Redesigning a minibinder against a Trichomonas ankyrin repeat protein

The target, a putative ankyrin repeat protein from Trichomonas vaginalis, or possibly one domain of it: MDHLEVVKYLIYCGCNKNEKTDVNNSVIHWATLKGNFDVVEYLVSIRANLNDKNNDGQTPLDLAKENQNENENYRKIVNLLFKAGAR

The starting binder, 77 residues long: SENEKIENRVLDFYDIPFGFFLEMPDGLKKFIKRSKKAKEVLSKLIKDKKFLAELNKKIDEKVEEFIKAVAAKKAAQ

The target site combined a largely nonpolar helical face (Val6, Val7, Tyr9, Leu10, Ile11, Cys13 and Gly14), a loop stretch from Glu19 to Ser26, and a neighboring helix bearing Val27, Trp30 and Lys34. The binder met it with two helices and their connecting loop. All structures and binding outcomes here were computed, and none was measured.

1. The first design put phenylalanine in place of Arg34, a residue in the binder's second helix that hydrogen-bonded to the target's Leu10 backbone and rested on its Gly14. Predicted binding became far stronger, making this the current lead. The ring kept the Gly14 contact without the hydrogen bond, while binder Phe21 left target Cys15. Glycine leaves a helix surface exposed, and a flat, nonpolar ring probably covered it better than a charged chain.

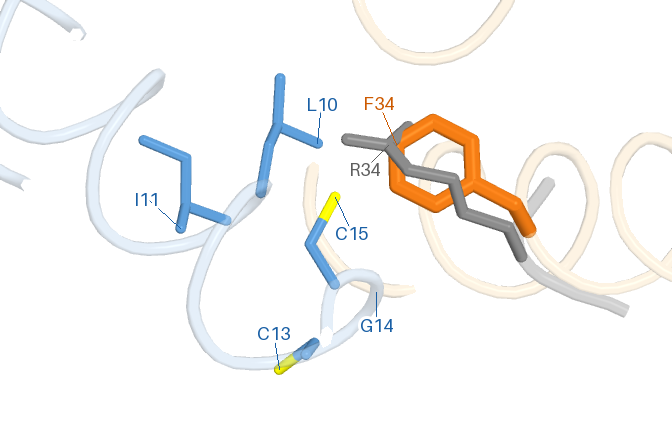
Phenylalanine (orange) in place of Arg34 (gray), near target Leu10, Gly14 and Cys15 (blue). The close-ups each come from a single predicted structure, whose polar contacts are dashed; a bond that most other predictions lack is treated as absent in the text.

2. Next came lysine in place of Asn8 and serine in place of Arg9, both in the first helix. Asn8 had no steady partner; Arg9 touched target His3 and formed a salt bridge with target Asp38. Affinity probably rose, and this became the current lead. Lys8 found no partner either, Ser9 kept only His3, and binder Leu42 reached target Leu10. The salt bridge appeared dispensable, but neither substitution could be credited individually.

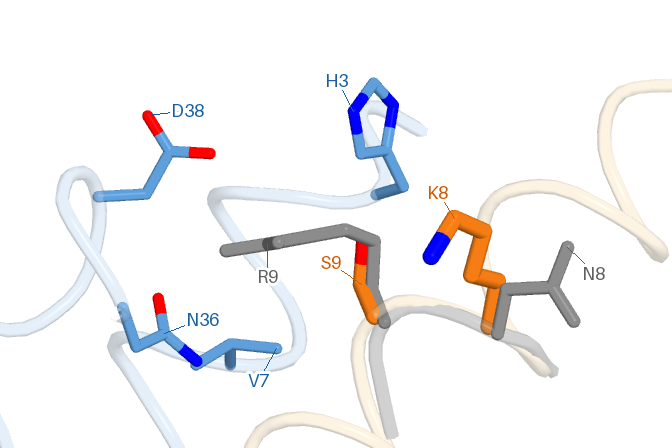
Serine in place of Arg9 and lysine in place of Asn8, near target His3 and Asp38.

3. The first helix received leucine in place of Glu2, isoleucine in place of Val10 and valine in place of Asp15. The originals respectively grazed the target's N-terminus and touched its Leu10 and Lys34. The combination was predicted to be neutral and was left behind. Ile10 added target Val6, but the extra nonpolar surface brought no evident benefit.

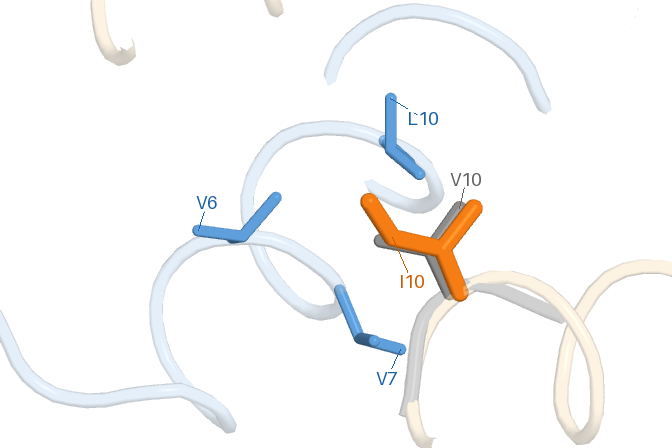
Isoleucine in place of Val10, near target Val6, Val7 and Leu10.

4. This design had alanine in place of Phe13, leucine in place of Pro17 and serine in place of Pro25. Phe13 had covered target Val7, Leu10 and Ile11, Pro17 had no steady contact, and Pro25, in the loop, touched target Asp22. Modelled affinity went up, and all three entered the current lead. Ala13 only brushed the target, but Leu17 settled against its Gly14, Cys15 and Val27, and Ser25 made a backbone hydrogen bond to its Asp22. Filling that patch and removing a proline from the first helix may have helped, though the substitutions were not separated.

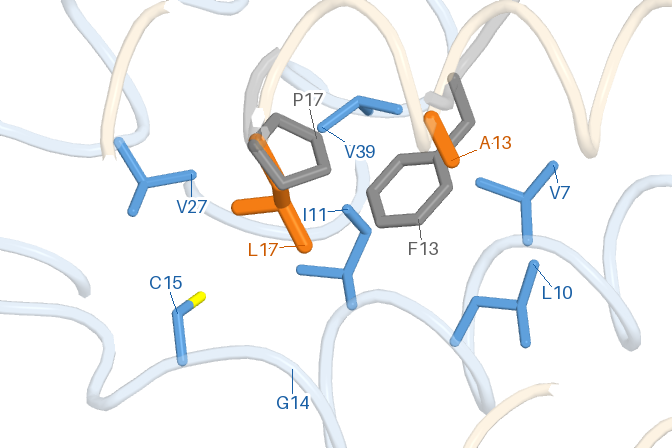
Alanine in place of Phe13 and leucine in place of Pro17, near target Leu10, Ile11, Gly14, Cys15 and Val27.

5. Histidine went in place of both Lys5, which touched target His3, and Leu45, which lay on target Met1 and Tyr9 from the second helix. This form was predicted to perform on a par with the current lead, which stayed. Both histidines kept a partner, and losing Tyr9 apparently mattered little.

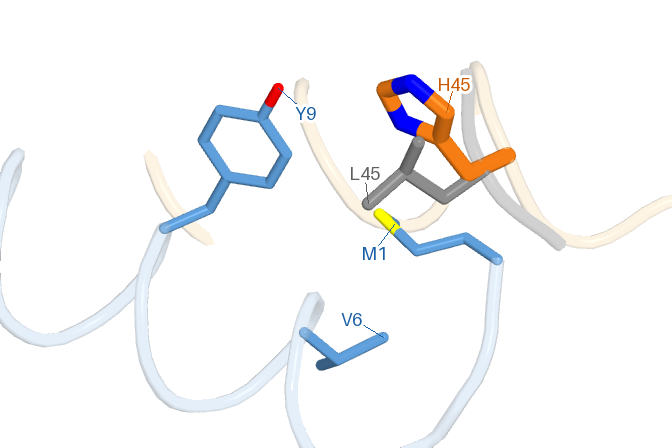
Histidine in place of Leu45, near target Met1 and Tyr9.

6. Arginine in place of Lys37 altered a second-helix residue lying against target Cys13. The model left the binder about equally potent, so lysine stayed. Arginine made the same contact, as might be expected of another long, positive side chain.

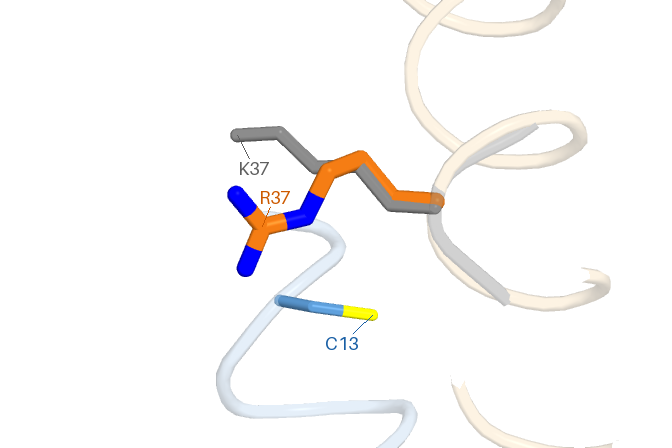
Arginine in place of Lys37, beside target Cys13.

7. This design combined leucine in place of Ser9, arginine in place of Phe20 and lysine in place of Leu45. Ser9 had touched target His3, and Leu45 target Met1 and Tyr9; Phe20, in the first helix, nestled among target Glu19, Thr21, Ser26, Val27 and Trp30. Predicted affinity sank far below the current lead's, and the design was dropped. The binder could not be placed reliably, leaving no contacts to interpret. A charge in Phe20's pocket was a plausible cause, but was never tested alone.

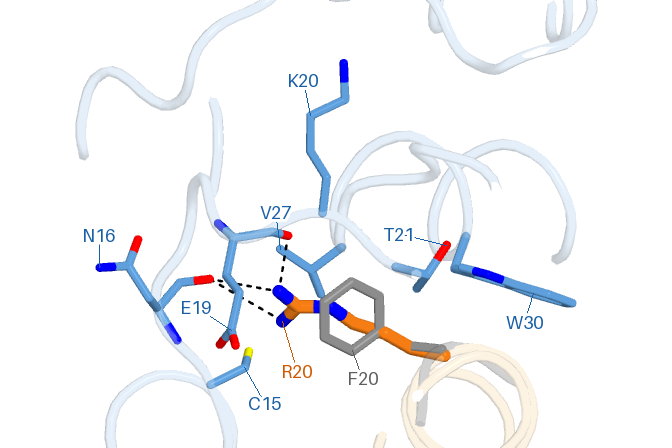
Arginine in place of Phe20, near target Glu19, Thr21, Val27 and Trp30.

8. Glutamine went in place of Glu2, which sat near the target's similarly charged Asp2 and hydrogen-bonded to its His3 backbone. The change was computed to be neutral and was not kept. Gln2 bonded to the backbone of target Met1 instead, and removing the charge clash seemed to matter little at this edge.

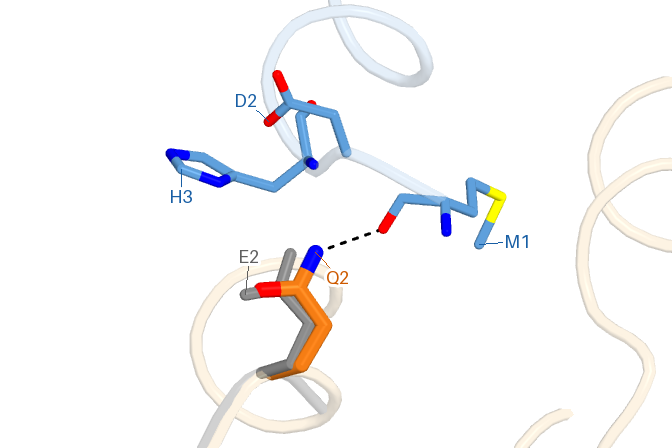
Glutamine in place of Glu2, near target Met1, Asp2 and His3.

9. Phenylalanine in place of Leu17 put a ring on the contact with target Gly14, Cys15 and Val27. Predicted affinity held steady, so leucine remained. Phe17 also reached target Ile11, while binder Met24 lost target Glu19. The patch seemed to have room for a larger nonpolar group without rewarding it.

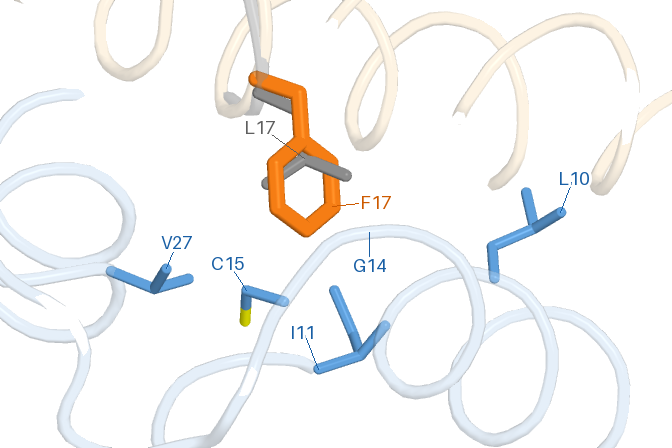
Phenylalanine in place of Leu17, near target Ile11, Gly14, Cys15 and Val27.

10. Alanine in place of Gly19, a first-helix residue grazing target Trp30, came with isoleucine in place of Lys37, which touched target Cys13. The pair performed about as well as the current lead in the model and was set aside. Ala19 rested on Trp30 and Ile37 kept Cys13, suggesting that contact needed no charge. Binder Val41 lost target Tyr9.

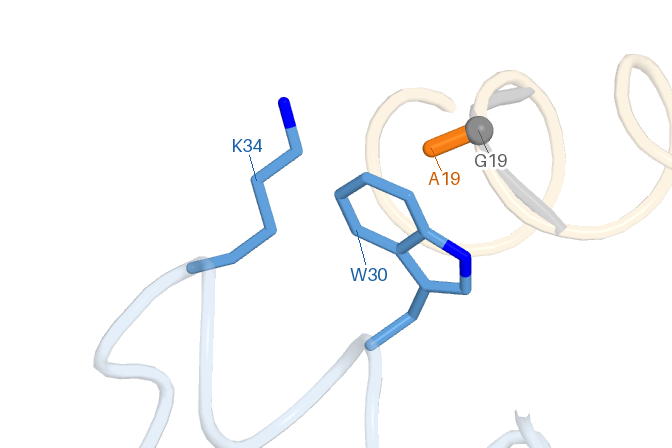
Alanine in place of Gly19, near target Trp30 and Lys34.

11. Alanine in place of Leu45 shortened the side chain touching target Met1 and Tyr9. The binder was predicted to be about as potent, and the current lead stood. Ala45 kept only Met1, and binder Val41 gained target Leu10. As with histidine, the contact from position 45 to Tyr9 looked expendable.

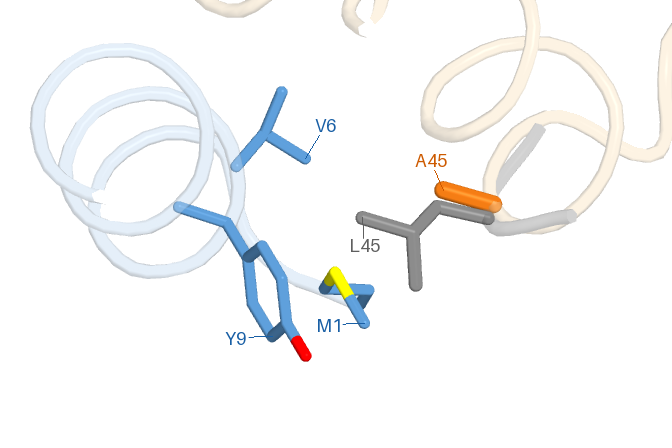
Alanine in place of Leu45, near target Met1 and Tyr9.

12. Serine went in place of Asp12, a first-helix residue that just reached target Asn36. Affinity probably stayed level, and aspartate was retained. Ser12 hydrogen-bonded to Asn36, while binder Val41 lost target Tyr9. A surface hydrogen bond often merely replaces one with water, which may explain the result.

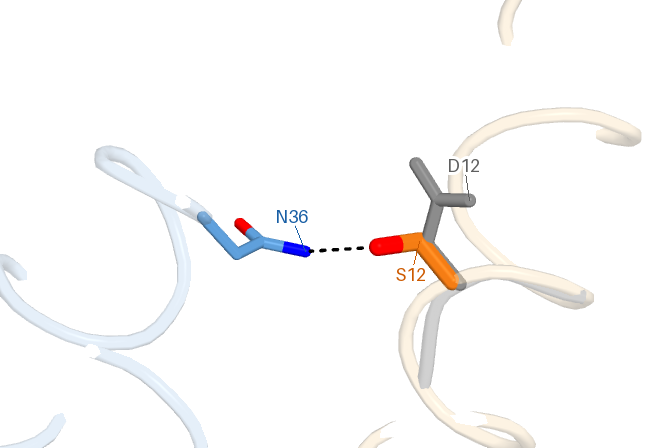
Serine in place of Asp12, beside target Asn36.

13. This design carried glutamate in place of Lys5, phenylalanine in place of Leu17 and histidine in place of Glu23. Lys5 had touched target His3, and Leu17 the patch around target Gly14. Glu23, ending the first helix, hydrogen-bonded to target Thr21, Asn25 and Trp30. The trio was a large setback for predicted binding and was discarded. Glu5 gained a hydrogen bond to His3, and Phe17 sat as it had when neutral alone. His23 kept a backbone bond to target Asp22 but lost glutamate's side-chain hydrogen bonds. That loss was the likeliest cause, though Glu5 could not be excluded.

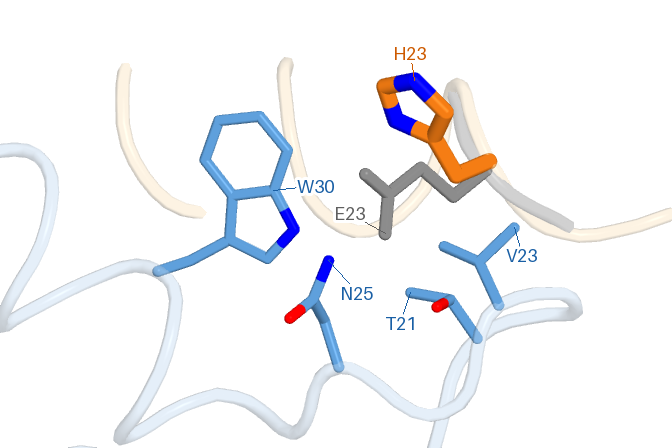
Histidine in place of Glu23, near target Thr21, Val23, Asn25 and Trp30.

14. Methionine went in place of Leu17 and Leu42, and arginine in place of Lys30. Leu17 had covered target Gly14, Cys15 and Val27; in the second helix, Leu42 brushed target Val6 and Leu10, and Lys30 formed a salt bridge with target Glu19. Computed affinity barely moved, leaving the current lead in place. Met17 lost Val27, Met42 grazed only Leu10, and Arg30 kept the bridge. Preserving each position's chemistry was probably enough.

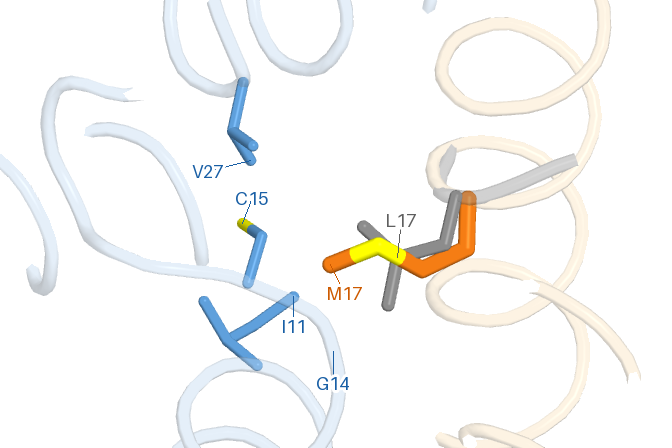
Methionine in place of Leu17, near target Gly14, Cys15 and Val27.

15. Arginine in place of Lys30, the partner of target Glu19, then appeared alone. Its predicted performance matched the current lead's, so lysine stayed. The salt bridge persisted, although binder Met24 lost contact with Glu19. Either positive side chain seemed to serve.

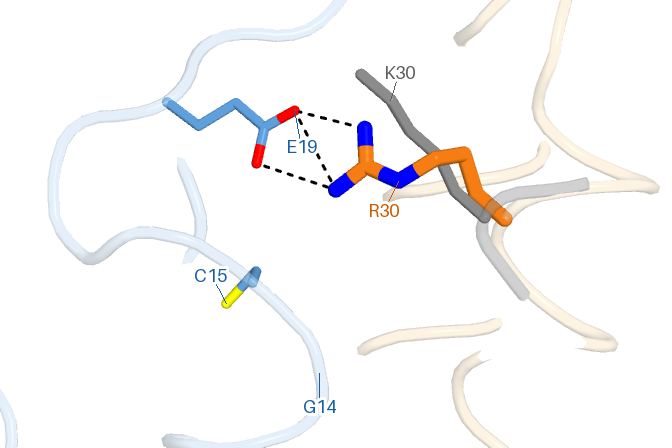
Arginine in place of Lys30, near target Glu19.

16. Next were isoleucine in place of Glu2, leucine in place of Ala38 and phenylalanine in place of Leu45. Glu2 had bonded to the target's His3 backbone, Ala38 in the second helix grazed its Leu10 and Cys13, and Leu45 touched its Met1 and Tyr9. The model made the binder less potent, and the set was rejected. Ile2 only brushed target Met1, and neither Leu38 nor Phe45 held a steady contact. Binder Val10 lost target Leu10, and binder Leu17 lost target Gly14, though binder Asp15 gained a salt bridge to target Lys34. Added bulk may have pushed the helices off the target, with no single substitution clearly responsible.

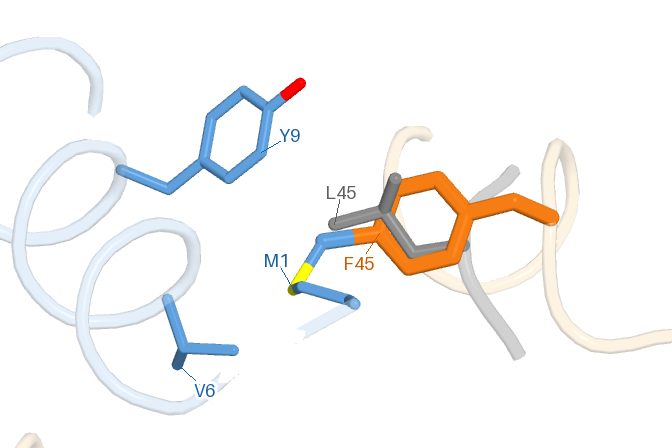
Phenylalanine in place of Leu45, near target Met1, Val6 and Tyr9.

17. Leucine went in place of Ile6, which touched target Met1 and His3 from the first helix. Affinity probably remained level, and isoleucine was kept. Leu6 traded Met1 for target Val6, apparently an even exchange between side chains of equal size.

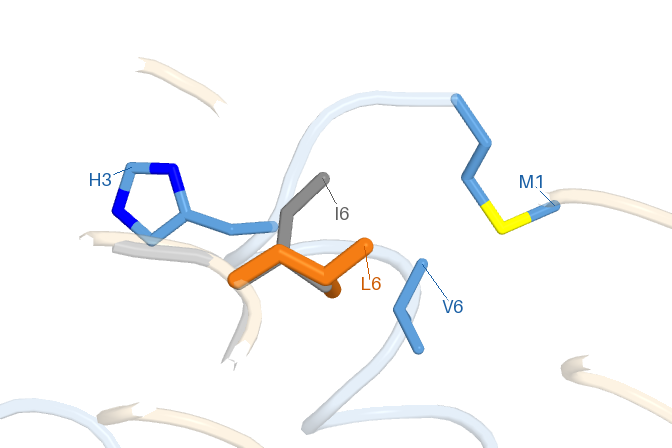
Leucine in place of Ile6, near target Met1, His3 and Val6.

18. This design had leucine in place of Asp15, histidine in place of Leu17 and aspartate in place of Ser25. Asp15 had grazed target Lys34, Leu17 covered target Gly14, Cys15 and Val27, and Ser25's backbone bonded to target Asp22. The combination was a major setback for modelled binding and went no further. Leu15 rested on Lys34, and His17 gained target Ile11 but lost Cys15 and Val27. Asp25 kept the backbone bond while putting a negative charge beside Asp22. Polarity on the nonpolar patch, charge repulsion, or both could explain the drop.

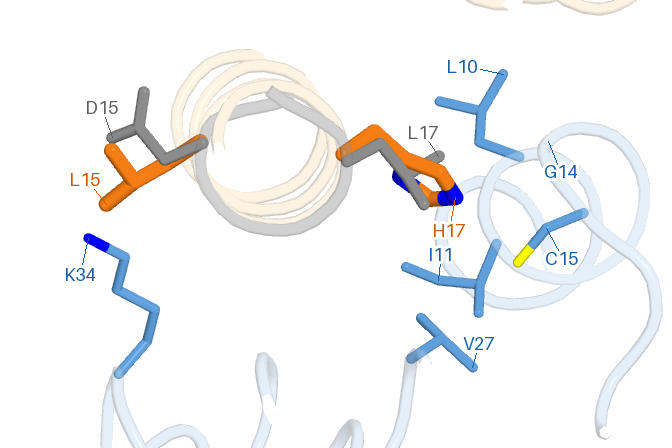
Histidine in place of Leu17 and leucine in place of Asp15, near target Ile11, Gly14, Val27 and Lys34.

19. Leucine in place of Phe20 changed the residue lodged among target Glu19, Thr21, Ser26, Val27 and Trp30. Predicted affinity held steady, and phenylalanine stayed. Leu20 kept every partner but Glu19, suggesting that the pocket needed nonpolar bulk more than an aromatic ring.

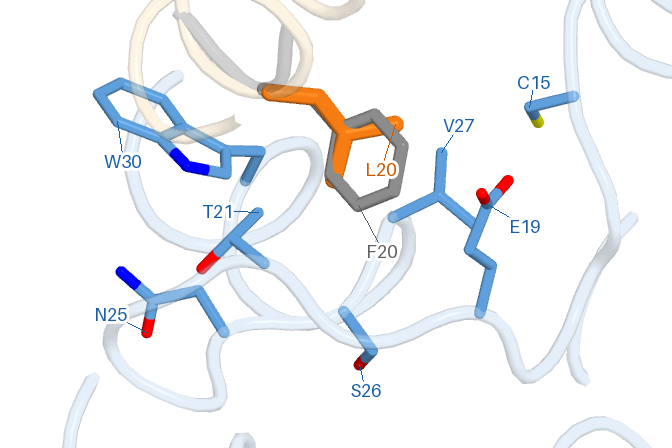
Leucine in place of Phe20, near target Glu19, Thr21, Ser26, Val27 and Trp30.

Design 4 was the best overall, with a confidently modelled interface and far stronger predicted binding than the start. It carried Lys8, Ser9, Ala13, Leu17, Ser25 and Phe34: SENEKIEKSVLDAYDILFGFFLEMSDGLKKFIKFSKKAKEVLSKLIKDKKFLAELNKKIDEKVEEFIKAVAAKKAAQ

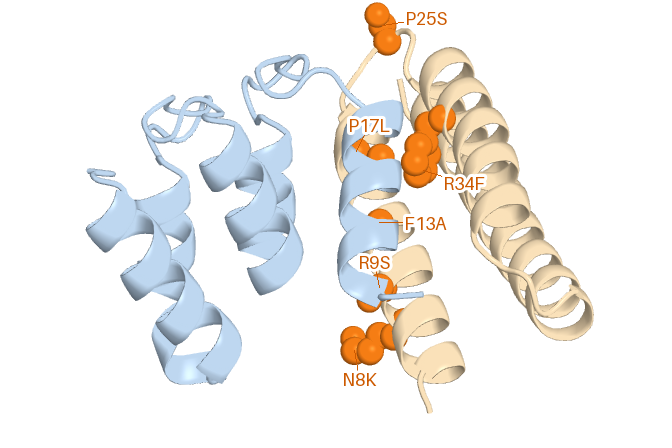
The final complex, with the target pale blue, the binder pale orange and side chains that differ from the start as orange spheres.

For this target, the predictions favor nonpolar cover around its Gly14 and Val27. The clearest gain came from phenylalanine at binder position 34, over target Gly14. Binder position 17 suits leucine, phenylalanine or methionine, and position 20 phenylalanine or leucine. Binder Ile16, never varied, spans the target surface from Trp30 to Val39.

Along the target's loop, the predictions favor keeping binder Glu23 for its hydrogen bonds, an uncharged residue at position 25 beside target Asp22, and lysine or arginine at position 30 opposite target Glu19. Binder positions 2, 6, 12, 37 and 45 allow some variety, but extra contacts there brought no predicted gain.

The substitutions to avoid are arginine at binder position 20, histidine at 17 or 23, aspartate at 25, and added bulk at 38 and 45 together. Each appeared only in a combination predicted to bind more weakly, so the individual blame remains an inference.